# Minibinder design against a copper amine oxidase N-terminal domain-containing protein

The target is a copper amine oxidase N-terminal domain-containing protein from Paenibacillaceae.

Target sequence: MKLDSTSAAVDEQAYTLEVAPFTLEGRTMVPIRFIGEALGAKVDWNAEARRVTLTKDDIKIELVIDQKDAYVNGALHVLDSPAVIREGITLVPVRFVSESMKMKVFFDDGEIVITDAKEQTGK

Starting binder: QSFRGFSREELIRIARRVRRENRAIAYRRRIPLKDGREGWLYLLIGPDPEDDSPDGALIIAFIRPIQ

Predicted complex (target, then binder):
């Protein structure tokens, strides 16, 4: 197959996700495992509260499954699309989580690029 | 190149695979950043739900410096 048997193994780390990204109420949803690793954020799950917490540096994001109220360092943000569980996988809105972690998000038909583009102090 | 060291042909092959299998593939690799630091590229490629062509893929890329 292609990612051929030797070159892909040398040049990249790759894995398959059982749930693909999808659009929910106009927001792109991604698996928590991917975005946690991509941001370098710690991900905690509280089963009783059905709450996911992402922490990086001095930023803490709290999302509750199926609830549109989210908290960033204790401040309320009302989401268009809540975090959801699909086929046992937690998915979260990629833009909200990325921007809350102070990343810049660029959209172009079929492409979403998220960068730590602090070319100014960014305030 | 257009996605930090992935050729256009490679991206097309991955797109066709994810559509055929209705799954997503995640990649991580080291890349050079524009300012000379090393960075991580985290790439997620899956079917584009709004484009049903054989090459229709949603591509999500995170780029951040390695601390």
């Amino acid at each position: 197959m292609k990612l051929d048997s030797t070159s892909a193994a040398v040049d990249e780390q790759a894995y398959t996700l059982e749930v693909a990204p999808f659009t929910l109420e106009g927001r792109t949803m991604v698996p928590i495992r991917f975005i946690g690793e991509a941001l370098g954020a710690k991900v905690d799950w509280n089963a009783e509260a059905r709450r996911v917490t992402l922490t990086k540096d001095d930023i803490k994001i709290e999302l509750v499954i199926d609830q549109k109220d989210a908290y960033v360092n204790g401040a309320l943000h009302v989401l268009d699309s809540p975090a959801v569980i699909r086929e046992g996988i937690t998915l979260v809105p990629v833009r909200f989580v990325s921007e809350s972690m102070k990343m810049k998000v660029f959209f172009d038909d079929g492409e979403i690029v998220i960068t730590d583009a602090k070319e100014q102090t960014g305030k | 190149q257009s996605f930090r060291g992935f050729s256009r042909e490679e991206l097309i092959r991955i797109a066709r695979r994810v559509r055929r299998e209705n799954r997503a593939i995640a990649y991580r690799r080291r890349i050079p950043l524009k300012d000379g630091r090393e960075g991580w590229l985290y790439l997620l490629i899956g079917p584009d739900p709004e484009d049903d062509s054989p090459d229709g893929a949603l591509i999500i890329a995170f780029i951040r410096p390695i601390q």

Every structure and outcome here is computed, and none is measured.

## Variant 1

Mutating the binder's Tyr27 to Asn, Asp48 to Met and Leu58 to Ile is predicted to weaken binding greatly. Tyr27 originally lies against target Leu3, Glu12 and Ala14, and Leu58 against target Ile112, while Asp48 is peripheral. Losing the aromatic ring may matter, but no reliable complex emerges to show this.

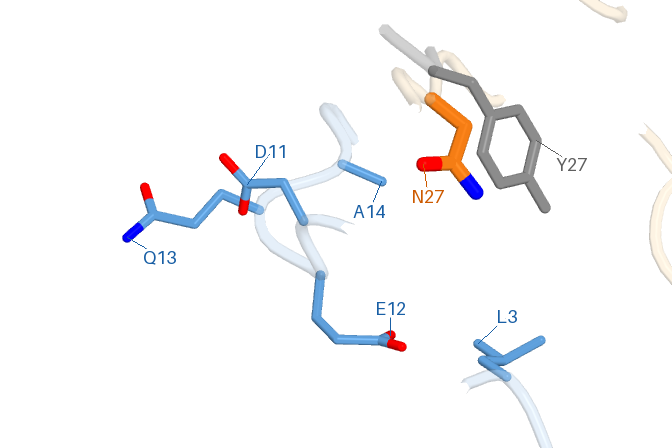
Tyr27 to Asn near target Leu3, Glu12 and Ala14, with the old side chain gray, the new one orange and target residues blue. Here and below, any dashes link polar atoms that lie close in one sampled model; the text follows the consensus of the predictions, so the two can differ.

## Variant 2

With Phe3 to Tyr, predicted binding is improved. The loop residue still rests on target Glu111 and adds a hydrogen bond, plausibly through its new hydroxyl. Although binder Arg29 loses a salt bridge to target Glu12, this variant becomes the parent sequence.

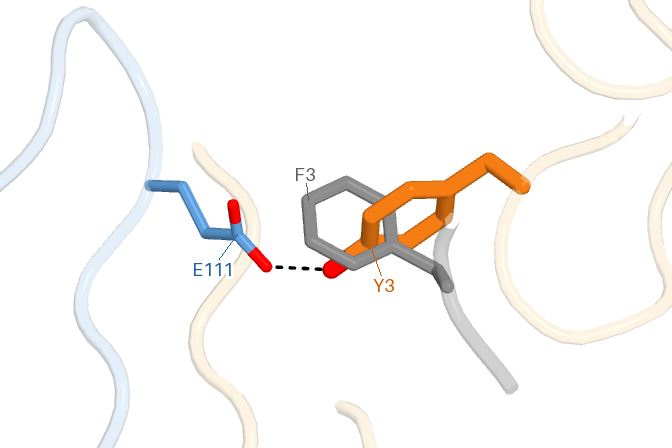
Phe3 to Tyr beside target Glu111, with the old binder overlaid on the new pose.

## Variant 3

Tyr42 to Asn is expected to hurt badly. In the binder's second strand, the tyrosine covers target helix residues Phe34, Glu37 and Ala38 and hydrogen-bonds to the Glu37 backbone. The variant cannot be placed reliably, suggesting that this parent depends on those contacts.

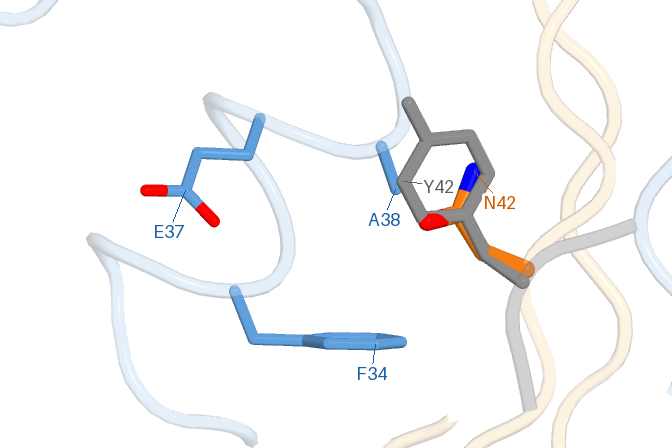
Tyr42 to Asn near target Phe34, Glu37 and Ala38.

## Variant 4

Combining Arg28 to Gln, Arg29 to Glu and Leu33 to Val is inferior by the score. Gln28 retains the backbone bond to target Gln13, but Glu29 leaves target Glu12 and Val33 leaves target Glu119. Binder Tyr27 and Arg30 also lose polar bonds to target Glu12 and Asp11, respectively. Added negative charge may suit this acidic stretch poorly.

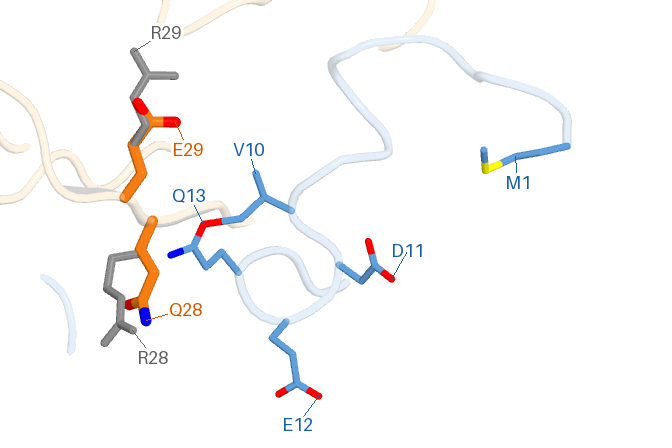
Arg28 to Gln and Arg29 to Glu near target Asp11, Glu12 and Gln13.

## Variant 5

Phe6 to Val with Ala26 to Leu sharply reduces predicted binding. In the parent, Phe6 contacts target Leu3, while Ala26, in the first strand, pairs with the backbone of target Tyr15 and touches target Phe34. Leucine might crowd this site, although no dependable pose supports that inference.

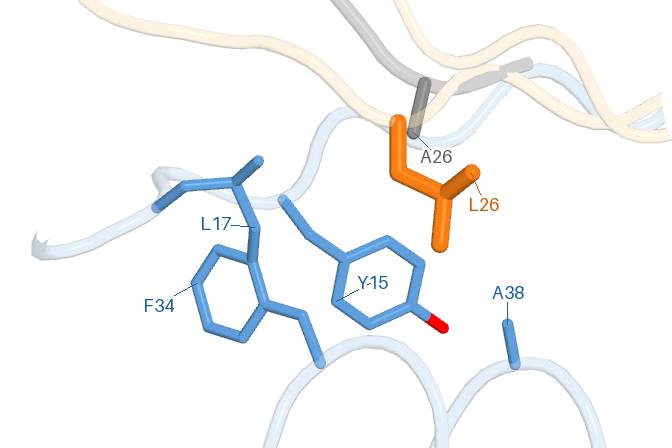
Ala26 to Leu near target Tyr15, Leu17 and Phe34.

## Variant 6

Leu58 to Ile leaves predicted binding essentially unchanged. Packing on target Pro21, Gly110 and Ile112 gives way to glancing contacts, while binder Ile59 gains target Glu111. The mutation is not kept, but its tolerance points toward the other two mutations in variant 1.

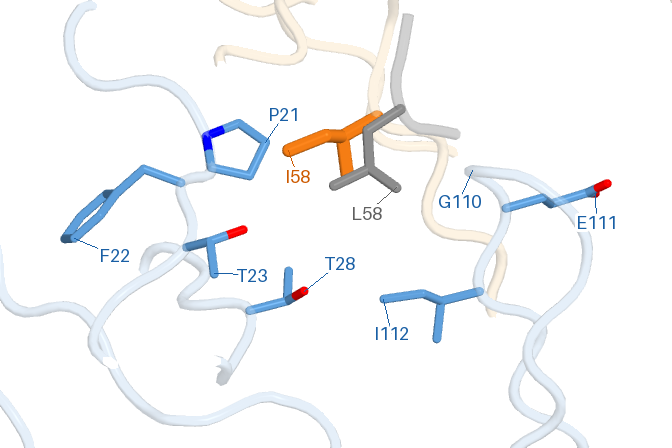
Leu58 to Ile near target Pro21, Gly110 and Ile112.

## Variant 7

Together, Ile14 to Thr, Tyr42 to Thr and Arg64 to Glu are far inferior by the score. The binder adopts a different pose. Its helix residue 14 loses target Leu3, residue 42 loses target Glu37, and residue 64 moves from target Glu37, Ala38 and Leu39 to Lys104 and Phe106. No single cause can be assigned.

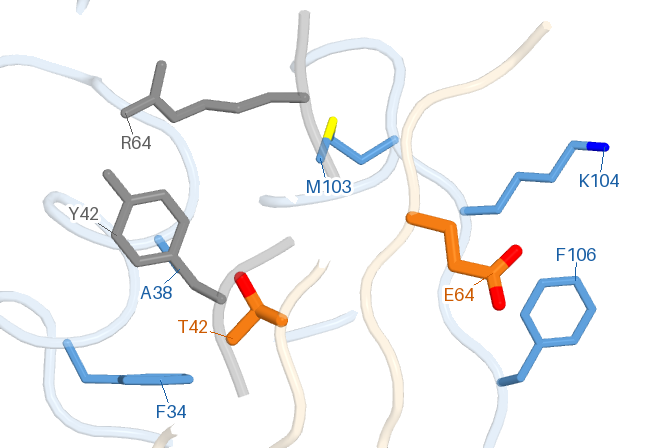
Arg64 to Glu and Tyr42 to Thr with target Phe34, Ala38, Lys104 and Phe106, the old binder overlaid on the new pose.

## Variant 8

Predicted binding is about the same with Leu43 to Met. Both hydrophobic side chains only graze target Phe34, which may explain the tolerance, even though binder Tyr42 and Arg64 lose hydrogen bonds to target Glu37. The parent sequence stays.

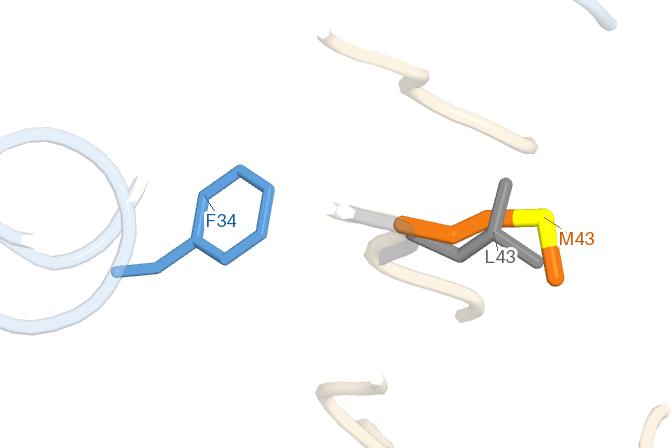
Leu43 to Met beside target Phe34.

## Variant 9

Arg23 to Lys with Ile63 to Pro is predicted to weaken binding. Lys23 gains a salt bridge to target Glu18, but position 63, in the third strand, loses backbone bonds to target Ile114, Thr115 and Asp116. Proline lacks an amide hydrogen, and the disrupted strand pairing probably outweighs the gain.

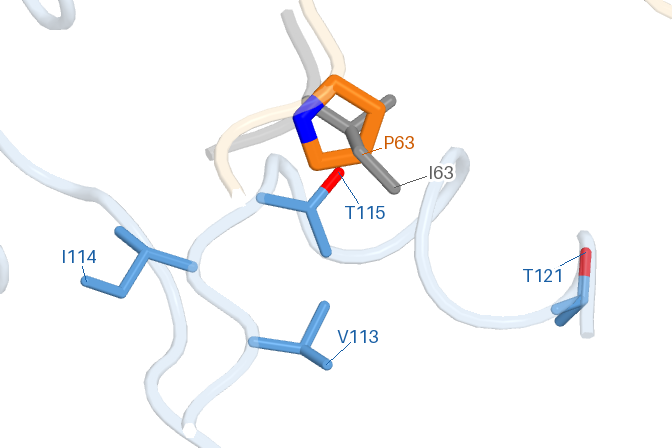
Ile63 to Pro near target Ile114 and Thr115.

## Variant 10

Leu44 to Ile with Ile60 to Tyr is expected to hurt. The pose shifts: Ile44 keeps target Val30 and Phe34 but exchanges Pro21 for Val94, and Tyr60 leaves target Ile112 for Val94 and Arg95. The altered shapes may fit the original hydrophobic site poorly.

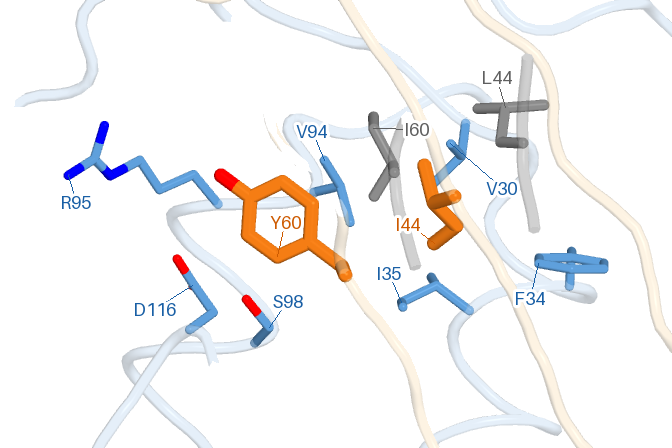
Leu44 to Ile and Ile60 to Tyr near target Val30, Phe34, Val94 and Arg95.

## Variant 11

Arg4 to Tyr with Arg23 to Ile is predicted to strengthen binding. Tyr4 replaces a salt bridge to target Glu111 with a hydrogen bond and packing, as binder Tyr3 withdraws. Ile23 keeps contact with target Thr16, whose methyl group may suit it. Either could be responsible, and both enter the parent sequence.

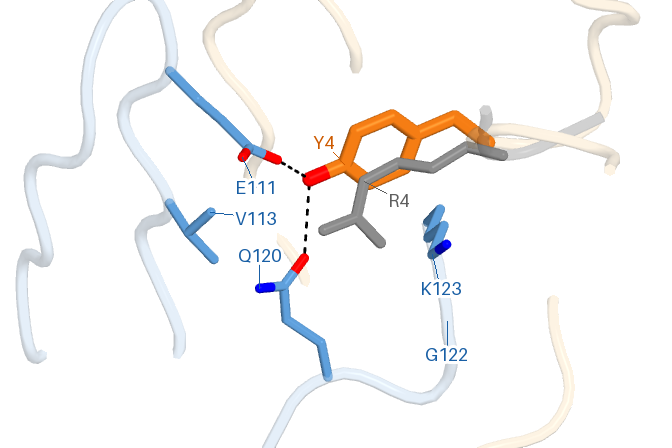
Arg4 to Tyr near target Glu111 and Val113.

## Variant 12

Lys34 to Arg with Ala61 to Ile scores about level with the parent. Binder residue 34 remains peripheral. Ile61 preserves backbone bonds to target Ile112 and Ile114 and adds packing on Glu111 and Val113, without evident benefit. Neither mutation is kept.

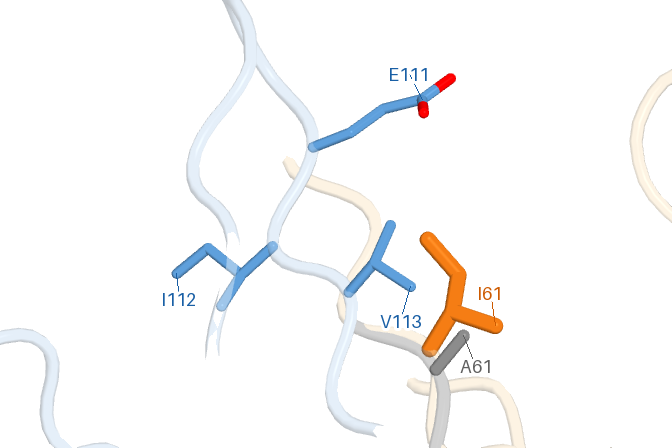
Ala61 to Ile near target Glu111, Ile112 and Val113.

## Variant 13

With Tyr3 to Gly, Tyr42 to Trp and Arg64 to Asn, predicted binding is reduced. Position 3 makes no lasting contact either way, and Trp42 covers the same residues as tyrosine. Asn64 abandons target Ala38 and Leu39 for the Asp116 backbone, and binder Phe62 loses target Val94. Those losses may explain the decline.

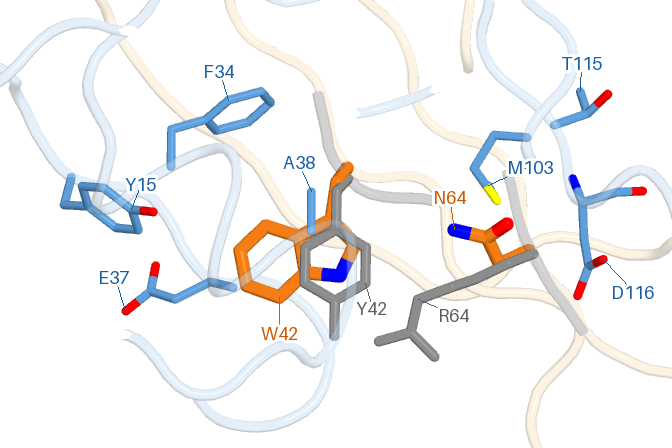
Arg64 to Asn and Tyr42 to Trp near target Phe34, Ala38 and Asp116.

## Variant 14

Ile60 to Tyr with Phe62 to Asp is predicted to weaken binding severely. Ile60 normally contacts target Ile112, and Phe62 fills a pocket of target Phe34, Ile35, Ala38, Leu39, Val94 and Ile114. Burying a carboxylate there would be costly, perhaps explaining why no credible complex forms.

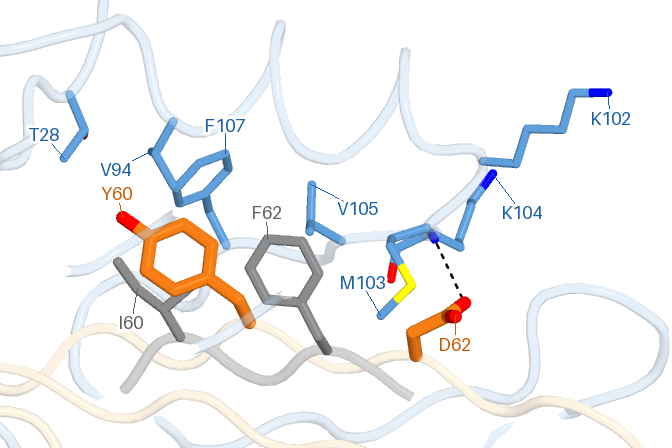
Phe62 to Asp and Ile60 to Tyr with target Thr28, Val94 and Met103.

## Variant 15

Tyr42 to Asn, now in the updated parent, is far inferior by the score. The ring covering target Phe34, Glu37 and Ala38 is removed, and placement is again uncertain. The mutations at binder positions 4 and 23 evidently do not compensate.

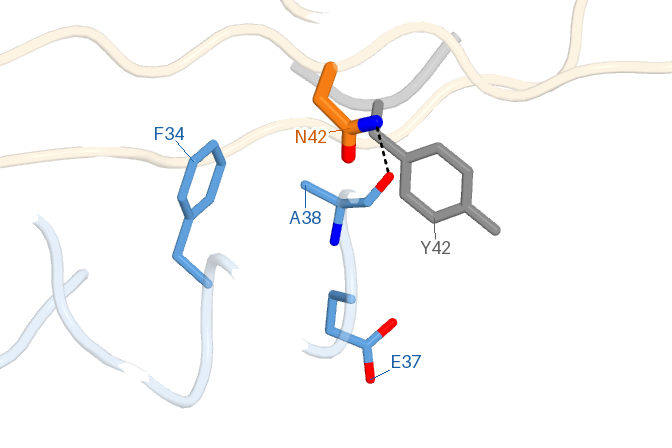
Tyr42 to Asn beside target Phe34, Glu37 and Ala38.

## Variant 16

Leu44 to Val, Leu58 to Gln and Arg64 to Tyr greatly reduce predicted binding. The parent's Leu44 contacts target Pro21, Val30 and Phe34, its Leu58 target Gly110 and Ile112, and its Arg64 target Ala38 and Leu39. Smaller or polar replacements for the leucines may erode packing, but the modelled pose is too uncertain to tell.

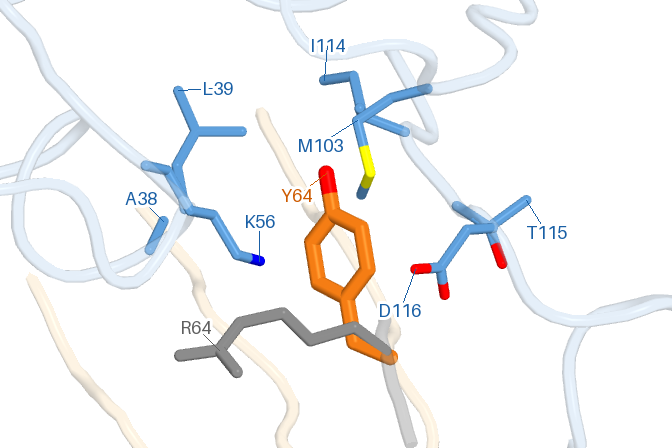
Arg64 to Tyr near target Ala38, Leu39 and Lys56, with the variant overlaid on the earlier pose.

## Variant 17

Arg29 to Phe, Tyr42 to Asn and Gly56 to Ala together are expected to help. Phe29 reaches target Leu3, where arginine had no stable partner. Asn42 retains target Phe34 and Ala38, while Ala56 makes no lasting contact. Since Asn42 alone is so damaging, its companions apparently change what the position needs, perhaps through the new hydrophobic anchor. All three join the parent sequence.

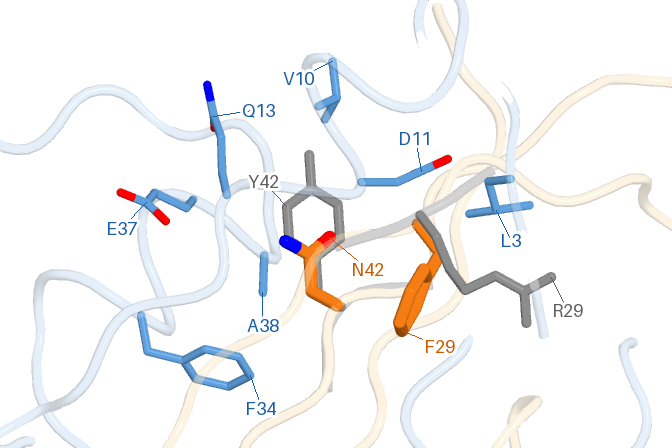
Tyr42 to Asn and Arg29 to Phe near target Leu3, Phe34 and Ala38.

## Variant 18

Asn42 to Phe is inferior by the score. The ring regains target Glu37 while keeping Phe34 and Ala38, so the contacts do not explain the decline. The preference at binder position 42 seems to depend on the surrounding sequence.

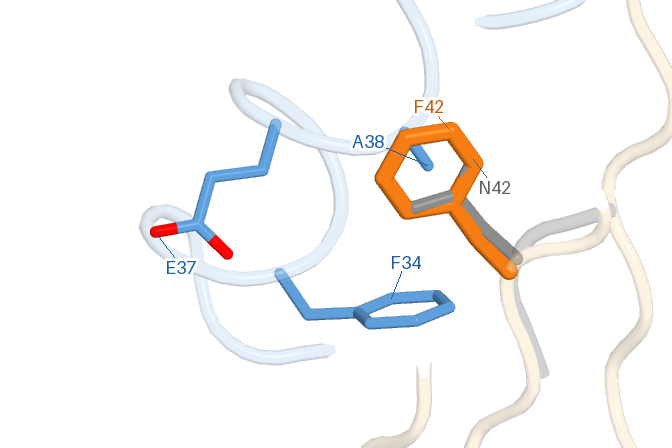
Asn42 to Phe near target Phe34, Glu37 and Ala38.

## Variant 19

Arg28 to Asn, Ala61 to Ser and Phe62 to Met are predicted to weaken binding. Asn28 still bonds to target Gln13, and Ser61 keeps its strand pairing. Met62 gains target Met103 but loses Phe34, Ile35, Leu39 and Val94, suggesting an underfilled pocket. Binder Phe29 also loses target Leu3, and binder Ile63 its backbone bond to target Ile114.

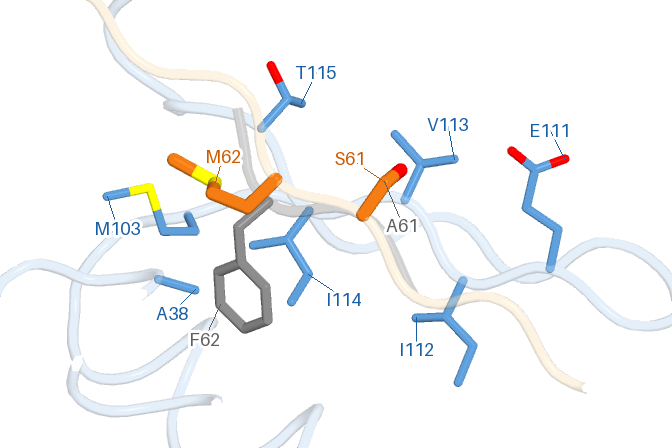
Phe62 to Met and Ala61 to Ser near target Ala38, Met103 and Ile114.

## What the target favors

Variant 17 is the best overall, with a confidently modelled interface and much stronger predicted binding than the start. It carries Tyr3, Tyr4, Ile23, Phe29, Asn42 and Ala56.

Final binder: QSYYGFSREELIRIARRVRRENIAIAYRFRIPLKDGREGWLNLLIGPDPEDDSPDAALIIAFIRPIQ

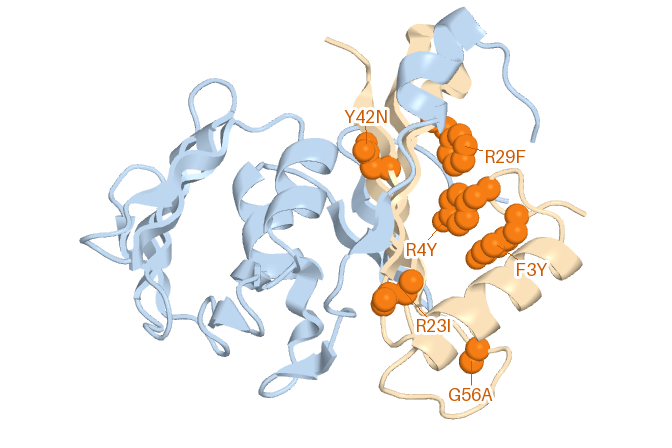
The final complex, with the target pale blue, the binder pale orange and side chains that differ from the start as orange spheres.

The predictions favor backbone pairing on two sides: binder residues 24 and 26 with target Leu17 and Tyr15, and binder residues 59, 61 and 63 with target Gly110, Ile112 and Ile114. Between them, binder Phe62 fills the hydrophobic pocket, supported by aliphatic Leu44, Leu58 and Ile60, while Arg64 bonds to the backbone of target Ala38.

At the edges, the favored designs place a tyrosine against target Glu111 and a phenylalanine against target Leu3. Binder position 42 favors tyrosine over asparagine until Phe29 and Ala56 are present, when asparagine works well.

Judging from combined mutations, the predictions disfavor proline in a pairing strand, a charged or slimmer residue at binder position 62, added bulk at 26 or 60, and negative charge near target Asp11 and Glu12.